# Nanobody variants against a Streptomyces DUF317 protein

The target is a DUF317 domain-containing protein from Streptomyces, and the binder is a 119-residue nanobody. All structures and binding effects described here are computed, and none has been measured.

Target sequence, possibly one domain of the protein: MPAAEEIDGDVYVSPVYLAGSTYIGDPALRPLLDAGFTLVNDDLANAYLASPDQKIHAGWLPEGEDDCLWRITGHEQPFTPPRWLATFDHYTPVEVVAAFTTTLAEDQTHGSNASVHGRLGASKTEPLRPLAEAGWRVDHGPYLSVSQPPDRLALVTRVNGRLDHHQEISDQRSKWTVSGGASGYSSEWLGTFTTNTPTHLITATMNRLADPTPVARYKDHLPERNRGAARITPVKPPAPPRWTSSARRSPAPARPWPGR

Starting nanobody: QVQLQESGGGLVQAGGSLRLSCAASGYDFTLIAMGWYRQAPGKEREFVAAISVNGTTNYADSVKGRFTISRDNAKNTVYLQMNSLKPEDTAVYYCAAAVVIRGQILNYWGQGTQVTVSS

Modelled complex:
Amino acid sequence: MPAAEEIDGDVYVSPVYLAGSTYIGDPALRPLLDAGFTLVNDDLANAYLASPDQKIHAGWLPEGEDDCLWRITGHEQPFTPPRWLATFDHYTPVEVVAAFTTTLAEDQTHGSNASVHGRLGASKTEPLRPLAEAGWRVDHGPYLSVSQPPDRLALVTRVNGRLDHHQEISDQRSKWTVSGGASGYSSEWLGTFTTNTPTHLITATMNRLADPTPVARYKDHLPERNRGAARITPVKPPAPPRWTSSARRSPAPARPWPGR
Amino acid sequence: QVQLQESGGGLVQAGGSLRLSCAASGYDFTLIAMGWYRQAPGKEREFVAAISVNGTTNYADSVKGRFTISRDNAKNTVYLQMNSLKPEDTAVYYCAAAVVIRGQILNYWGQGTQVTVSS
């Protein structure tokens, strides 16, 4: 029997888009490593993964040149410019990234060309379907499609017109944006996908956003603005003592614990 | 900047062998993924072989079983051993490299070395 699952936290948080970053890359990197991706680190602790055929590259970049913690690219051939780019910033919950990378790893273990070129017959708006099915509002304008959950604390956009490939690959324009977190005027975190990003990878990410399955966190590490909006439950309360409860005196009125 | 220098090209009879070398300089070789492309006259450049930083190899179908890519980190050099050569292998062979610098993938190419396989 495998050991009991490790729980890295004291609370469960839902929905995932309010859970915040753990600043840990391993849950998104491990599926790729298990699929045979090679790993190297530079002197700044950035991690660079490449598929065995060198057509897929993934970077976990705490010390990268831009605001992206994650840069994932697909290439038609090794040593050529990318066909597509996906990014996630430093504040993105790793489970959102892991939905993308787990699906990517599944493609690679089957020798599929789908991770580079996508699947035949896929609808370009297919990633919005799991959001609509989960009760997110989907609004299609002439230039932009937009989706939000009922709480309006996540946002998915798709630009409907053609974009310049060079601008997309240099992270100047994005076909898709995904964001979340409690904010008055801006989101806490941002991810992006280019036009040629395989839609099944984007769909897996949207499935995770719409999935109410909670994730473990330490309560005092949660983004403060998210705490009032998220569903937060204890991982496991201690069992009450069978015979010691009657020995307790009534406590004095509780004093607040010092913050830090 | 990475600089790549190919050598080992030449004229060889069909069925013969050649070994191409590519020396890389200007960056830590252990962090450079290396490969070979080729271009025949009037054709597009085509992938031949690649070797990752940890030695994982892959090959185009047209050369599997005949060509072997290897690397020698002590000499900062990648090799392409070409056996059972055919006239269809006649091309300029280019060394290619990929380096990731602060999250950006940079690609470098050599000047090429001619391989001619006579019948």
């Amino acid at each position: 029997m495998p050991a009991a699952e490790e729980i890295d936290g004291d609370v469960y948080v839902s929905p995932v888009y309010l859970a915040g970053s753990t600043y840990i890359g391993d849950p998104a990197l491990r599926p790729l490593l298990d699929a045979g991706f090679t790993l190297v680190n530079d002197d700044l602790a950035n991690a660079y993964l490449a598929s065995p055929d060198q057509k897929i590259h993934a970077g976990w970049l705490p010390e990268g040149e831009d605001d992206c913690l994650w840069r994932i690219t697909g290439h038609e051939q090794p040593f050529t410019p990318p066909r597509w780019l996906a990014t996630f910033d430093h504040y993105t919950p790793v489970e959102v990234v892991a939905a993308f990378t787990t699906t990517l790893a599944e493609d690679q273990t089957h020798g599929s060309n789908a991770s580079v070129h996508g699947r035949l017959g896929a609808s370009k708006t297919e990633p919005l379907r799991p959001l609509a099915e989960a009760g997110w509002r989907v609004d299609h304008g002439p230039y932009l499609s937009v989706s939000q959950p009922p709480d309006r604390l996540a946002l998915v956009t798709r630009v409907n017109g053609r974009l310049d490939h060079h601008q997309e690959i240099s992270d100047q324009r994005s076909k898709w944006t995904v964001s979340g977190g409690a904010s008055g005027y801006s989101s806490e975190w941002l991810g992006t996908f280019t036009t040629n990003t395989p839609t099944h990878l984007i769909t897996a990410t949207m499935n995770r956003l719409a999935d109410p399955t909670p994730v473990a966190r330490y309560k005092d590490h949660l983004p403060e603005r998210n705490r009032g909006a998220a569903r937060i439950t204890p991982v496991k309360p201690p069992a009450p003592p069978r015979w010691t409860s009657s020995a307790r005196r009534s406590p004095a009125p509780a004093r607040p614990w010092p913050g830090r | 900047q990475v600089q790549l220098q190919e050598s080992g090209g030449g004229l060889v009879q069909a069925g013969g062998s050649l070994r191409l070398s590519c020396a890389a300089s200007g960056y830590d070789f252990t962090l450079i993924a290396m490969g070979w492309y080729r271009q025949a006259p009037g054709k597009e450049r085509e992938f031949v072989a690649a070797i990752s930083v940890n030695g994982t190899t892959n090959y185009a179908d047209s050369v599997k079983g005949r060509f072997t890519i290897s690397r020698d980190n002590a000499k900062n050099t990648v090799y392409l051993q070409m056996n059972s050569l055919k006239p269809e292998d006649t091309a300029v062979y280019y060394c290619a490299a990929a380096v990731v610098i602060r999250g950006q993938i940079l690609n470098y190419w050599g000047q090429g070395t001619q391989v001619t396989v006579s019948s």

Residues are numbered sequentially along each chain, not by an antibody scheme. The starting design sits against several target strands and their neighbouring loops, mainly through its binding loops CDR2 and CDR3. Binder residues A50, A96, A98 and N107 gather around the target's F79, while Y37 and F47 of the nanobody framework meet the adjacent P78. CDR2 lies against target residues T38, V40, P52 and D53, and CDR3 reaches the target's Y48, H57 and E65.

Every mutation is in the nanobody. Each variant is made from, and compared with, the parent sequence, meaning the best design up to that point.

1. N54Y in CDR2 is paired with Q104N in CDR3, and predicted binding is weaker. N54 rests against the target's T38. The tyrosine keeps that contact and also reaches target L39, hydrogen bonding to its backbone. Position 104 goes from having no steady partner to grazing target E65. These added contacts do not explain the loss, and the pair does not reveal which mutation causes it. Neither is kept.

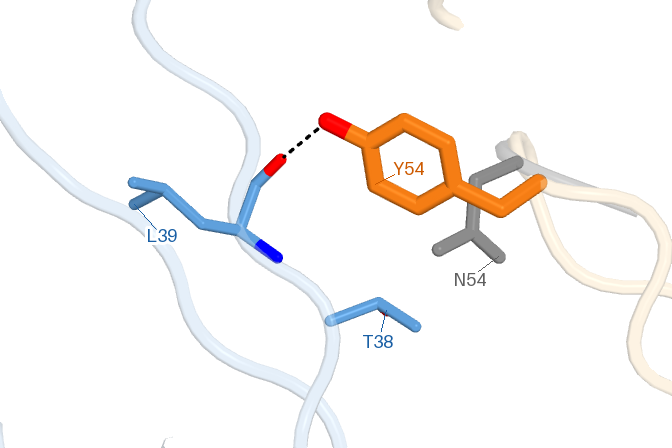
N54Y beside target T38 and L39, with the old side chain in gray, the new one in orange and target residues in blue. These views use one predicted model apiece and draw its polar contacts as dashes; the text follows the consensus of the predictions, so the two can differ.

2. R102G and L106T, both in CDR3, leave predicted binding about the same. R102 lies against target E65 and forms a salt bridge with it, a pairing of opposite charges, whereas glycine only brushes that residue. Position 106 has no steady target contact in either form. The salt bridge may be worth little, as is common where water competes for the charges, although the two mutations could also offset each other. The parent sequence stays.

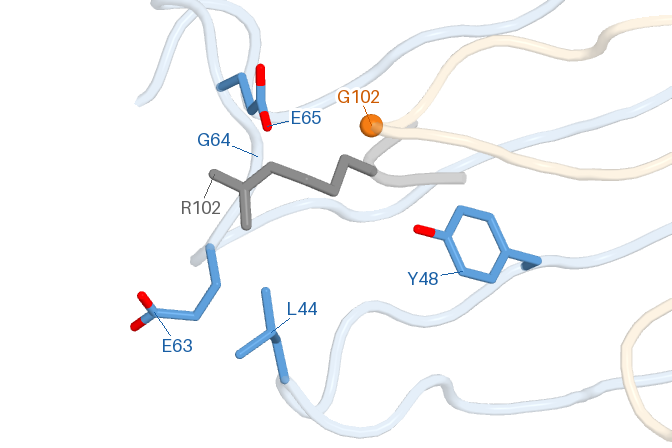
R102G with target residues L44, Y48, E63, G64 and E65.

3. With I105Q in CDR3, predicted binding is weaker. Isoleucine sits against H57 on a target strand, while glutamine makes only glancing contact with the target's H57, H75, F79 and T80. A branched, nonpolar side chain probably covers the histidine better than a flexible amide, which needs hydrogen bonds to repay the cost of leaving water. I105 is retained.

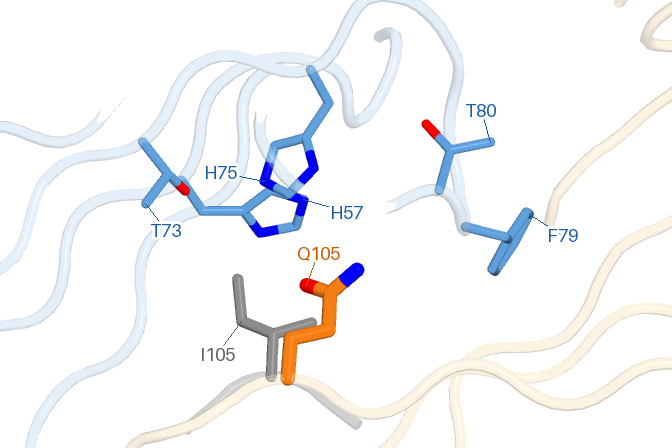
I105Q among target residues H57, T73, H75, F79 and T80.

4. G35Y, at the end of CDR1, makes predicted binding much weaker. The glycine lies just within reach of target F79. The variant has no reliably modelled position on the target, so its contacts cannot be read. A reasonable inference is that glycine, having no side chain, leaves room for F79 that a tyrosine ring would take up. The mutation is dropped.

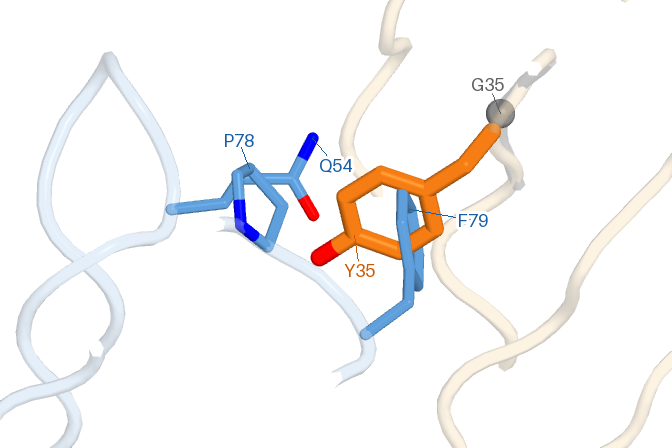
G35Y laid onto the parent sequence's pose, near target Q54, P78 and F79.

5. A50Y in CDR2 gives much weaker predicted binding and is set aside. Alanine presents its methyl group to target F79. Tyrosine still meets F79, extends to target D53 and Q54, and hydrogen bonds to the backbone of target P52, while the binder's W109 also comes against F79. Contacts alone do not account for the result. The large ring may disturb a close fit around F79 at a cost that its new interactions cannot repay.

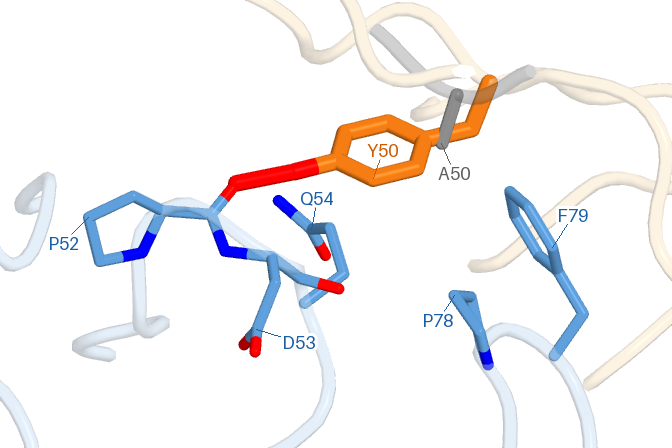
A50Y with target residues P52, D53, Q54, P78 and F79.

6. When N58K in CDR2 accompanies R102K in CDR3, predicted binding is much weaker. In the parent sequence, N58 hydrogen bonds to the backbone of target P52 and leans on target D53, and R102 pairs with target E65. The variant yields no dependable pose. Since lysine preserves the charge at 102, and variant 2 tolerates glycine there, suspicion falls on the long, charged side chain at 58. That mutation is not tested alone, however, and neither is carried forward.

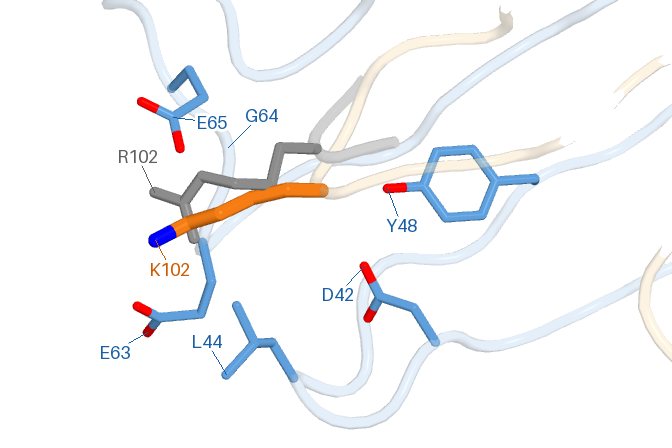
R102K near target residues D42, L44, Y48, E63, G64 and E65.

7. Combining G35N in CDR1 with I51V in CDR2 leaves predicted binding much weaker. G35 and I51 make only faint contact with target F79 and Q54, respectively, and the variant's placement is too uncertain to interpret. Together with variant 4, this suggests that position 35 has little room for a side chain, though I51V may contribute. The parent sequence is unchanged.

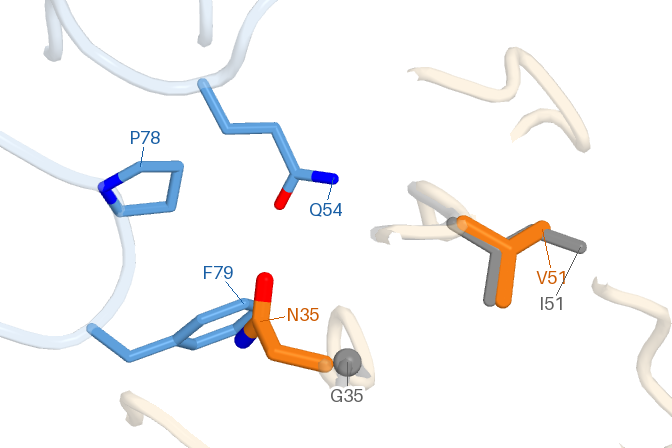
G35N and I51V laid onto the parent sequence's pose, with target Q54, P78 and F79.

8. V100I in CDR3 has no appreciable effect on predicted binding. Valine and isoleucine both lie against target Y48, and elsewhere the binder's N54 gains a hydrogen bond to the backbone of target L39. Both side chains are nonpolar and branch next to the backbone, so the extra carbon seems to offer the aromatic ring nothing new. The mutation is not adopted.

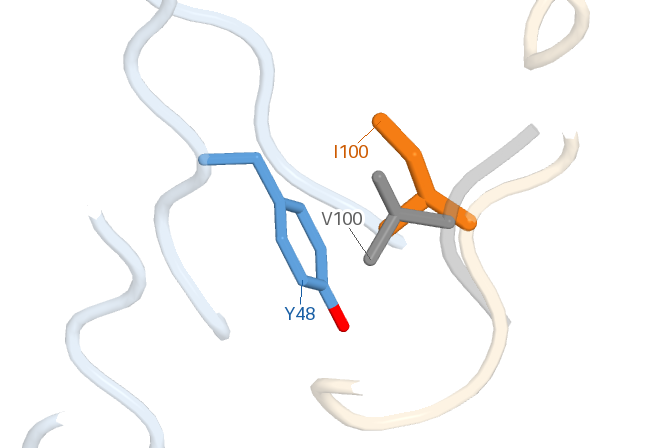
V100I beside target Y48.

9. With V99A in CDR3, predicted binding is stronger. Neither valine nor alanine has a steady contact with the target. The binder's N54 gains a hydrogen bond to the backbone of target L39, but the same bond appears in variant 8 without benefit, so the contacts leave the gain unexplained. Perhaps the smaller side chain lets CDR3 settle more easily into its bound shape. This variant becomes the parent sequence.

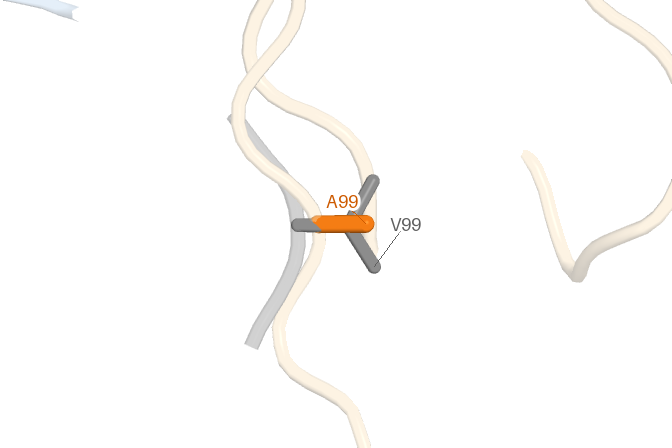
V99A, with no target residue close enough to be drawn.

10. N54Y in CDR2, now made alone, results in much weaker predicted binding. In this parent sequence, asparagine already touches target T38 and hydrogen bonds to the backbone of L39. Tyrosine preserves both interactions and spreads over target L39 and V40, so no lost contact explains the drop. Both variants carrying Y54 fare worse, which suggests that a bulky ring is awkward to accommodate beside this strand. N54 stays.

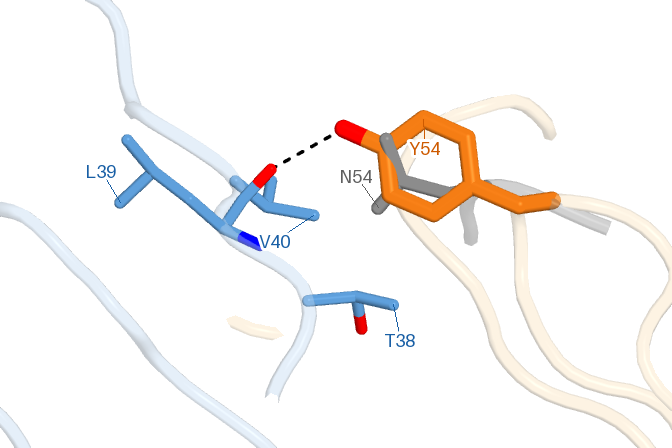
N54Y alongside target T38, L39 and V40.

11. V100P and G103Y, both in CDR3, make predicted binding stronger. Proline takes over valine's contact with target Y48. At 103, glycine's backbone hydrogen bond to Y48 disappears, and the tyrosine lies across target L44, N46, E63, G64 and E65, bonding to the backbone of E63. Meanwhile, binder N54 loses its bond to target L39, and binder R102 no longer rests against E65. Proline may stiffen the loop in a useful shape, or the tyrosine's broad contact may help, and this variant alone cannot separate the two. Both enter the parent sequence.

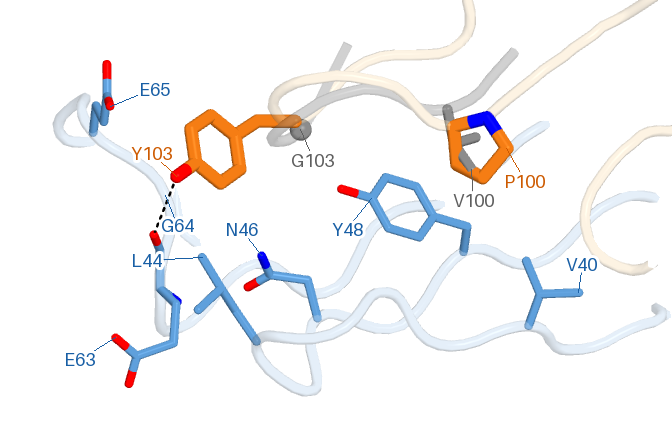
V100P and G103Y with target residues V40, L44, N46, Y48, E63, G64 and E65.

12. Y103G returns glycine to this CDR3 position, and predicted binding is stronger. The tyrosine's contacts vanish and the backbone hydrogen bond to target Y48 comes back. Binder R102 again lies against target E65, and binder Q104 now meets target R71. Glycine can adopt backbone angles that are difficult for other residues, which may suit this part of the loop. The variant differs from variant 9 only by V100P and ranks above it, so proline is beneficial without the tyrosine. This is the new parent sequence.

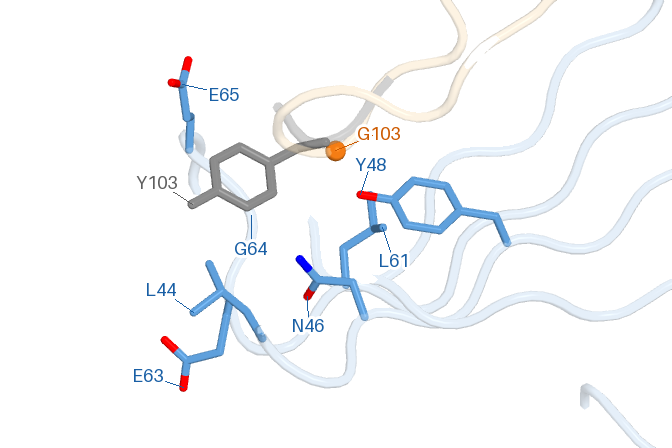
Y103G with target residues L44, N46, Y48, L61, E63, G64 and E65.

13. After N107S in CDR3, predicted binding is essentially unchanged. Asparagine touches target F79 and hydrogen bonds to the backbone of both F79 and T80. Serine keeps the interactions with F79 but gives up the bond to T80, and binder Q104 parts from target R71. A small polar residue that still reaches the F79 backbone appears sufficient. The parent sequence keeps N107.

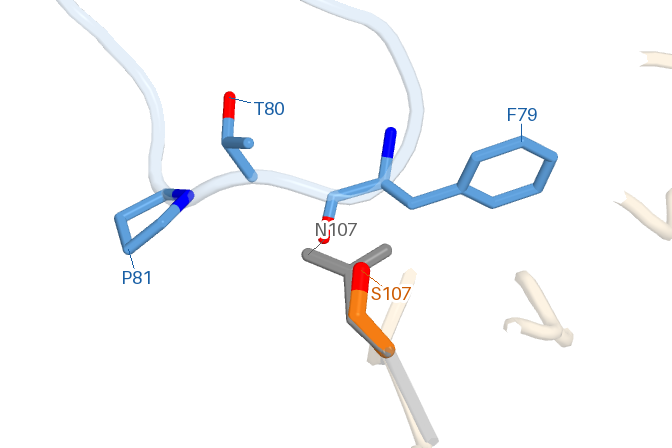
N107S next to target F79, T80 and P81.

14. A96M, at the base of CDR3, weakens predicted binding. Methionine contacts target F79 as alanine does, but the binder's framework residue W109 loses its own contact with that ring. The longer side chain probably crowds the space around F79 and displaces a neighbour. Alanine is retained.

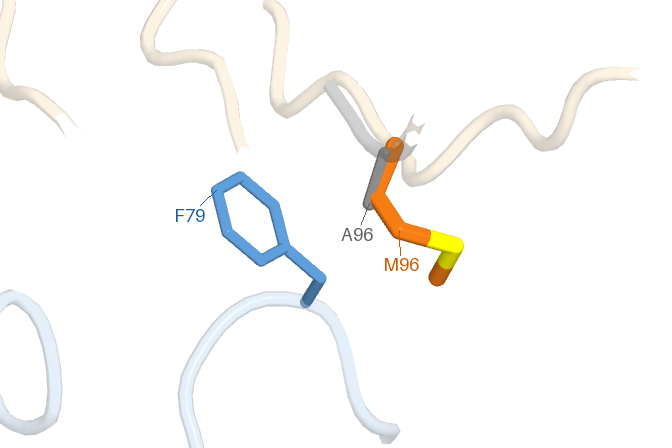
A96M beside target F79.

15. A96L and G103W are made together in CDR3, and predicted binding comes out weaker. Leucine still meets target F79, while binder W109 again loses it. Tryptophan at 103 lies against target G64 and E65, without glycine's backbone bond to Y48. Also lost are the contact of binder Q104 with target R71 and the bond from binder N107 to target T80. Variants 12 and 14 suggest that bulk is unwelcome at both positions, but their shares of this loss are unknown. Neither mutation is kept.

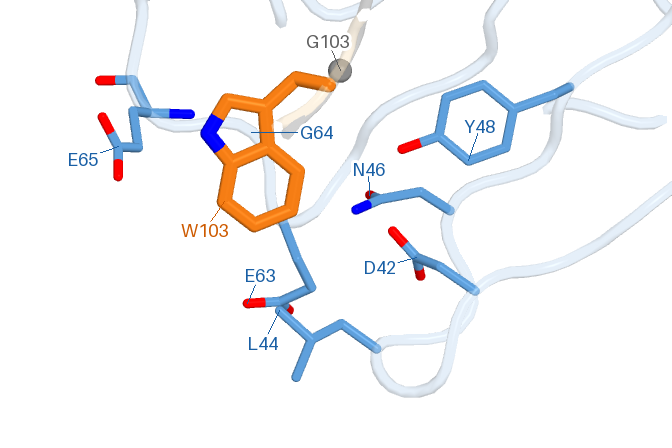
G103W among target residues D42, L44, N46, Y48, E63, G64 and E65.

16. For A97W in CDR3, predicted binding is weaker. Alanine and tryptophan alike only skim target F79, so the contacts offer no explanation. Position 97 lies between binder A96 and A98, which both meet F79, and a large ring there might disturb the way the nanobody holds them. The parent sequence stands.

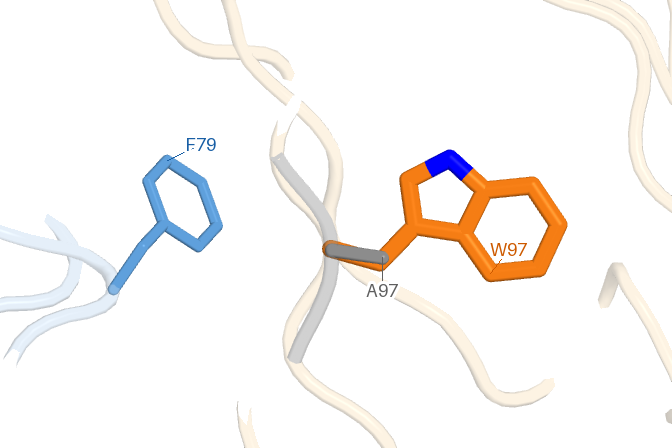
A97W near target F79.

17. N58V in CDR2 leaves predicted binding at about the same level. Valine stays against target D53 but cannot make asparagine's hydrogen bond to the backbone of target P52. Elsewhere, the backbone of binder I51 gains a bond to target Q54. Either the P52 bond matters little or the new one compensates. Position 58 thus accepts a compact nonpolar residue, although the mutation is not carried forward.

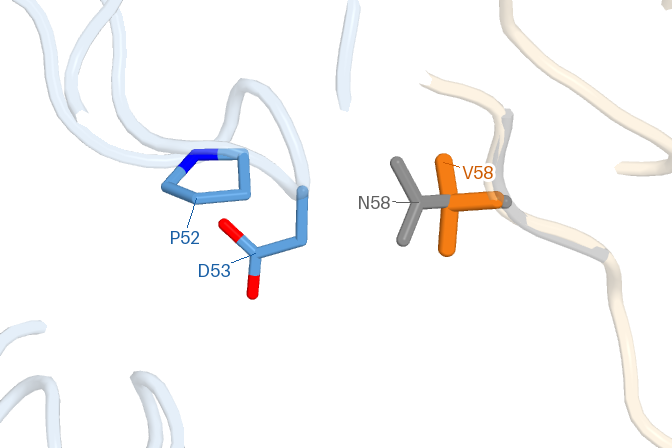
N58V beside target P52 and D53.

The best design overall is variant 12, which differs from the start by V99A and V100P. Its predicted binding is much stronger than that of the starting design, and its interface is modelled with confidence.

Final nanobody: QVQLQESGGGLVQAGGSLRLSCAASGYDFTLIAMGWYRQAPGKEREFVAAISVNGTTNYADSVKGRFTISRDNAKNTVYLQMNSLKPEDTAVYYCAAAAPIRGQILNYWGQGTQVTVSS

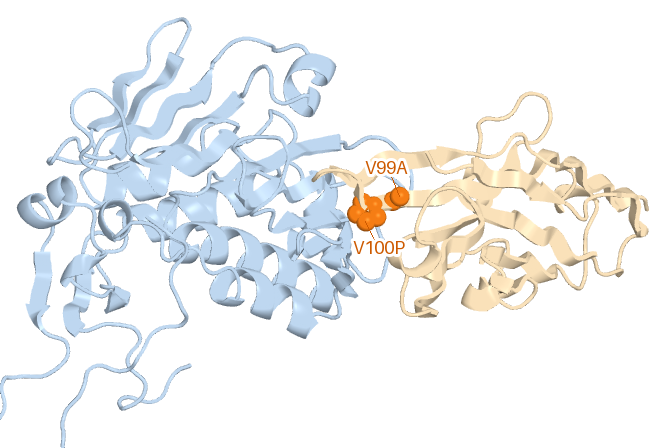
The whole final complex, with the target in pale blue, the binder in pale orange and the side chains changed by V99A and V100P as orange spheres.

The predictions favor a binder that leaves room for the target's F79. Small residues line that space, namely G35, A50, A96 and A98, with A97 close by. W109 adds an aromatic contact, asparagine or serine at 107 bonds to the F79 backbone, and Y37 and F47 meet target P78. The roles of Y37, F47, A98 and W109 rest on the modelled structure alone, since none is mutated.

Along CDR3, the predictions favor alanine at 99, proline at 100 against target Y48, glycine at 103 for its backbone bond to the same residue, and nonpolar I105 against target Y48 and H57. In CDR2, they favor asparagine over tyrosine at 54, beside target T38, and accept asparagine or valine at 58, beside target D53. The salt bridge from R102 to target E65 appears dispensable.

The changes to avoid, according to these predictions, are added bulk at 35, 50, 96 or 97, large aromatic rings at 54 or 103, glutamine at 105 and possibly lysine at 58. Several of these touch more of the target yet give weaker predicted binding, so a close, uncrowded fit seems to matter more here than added contact.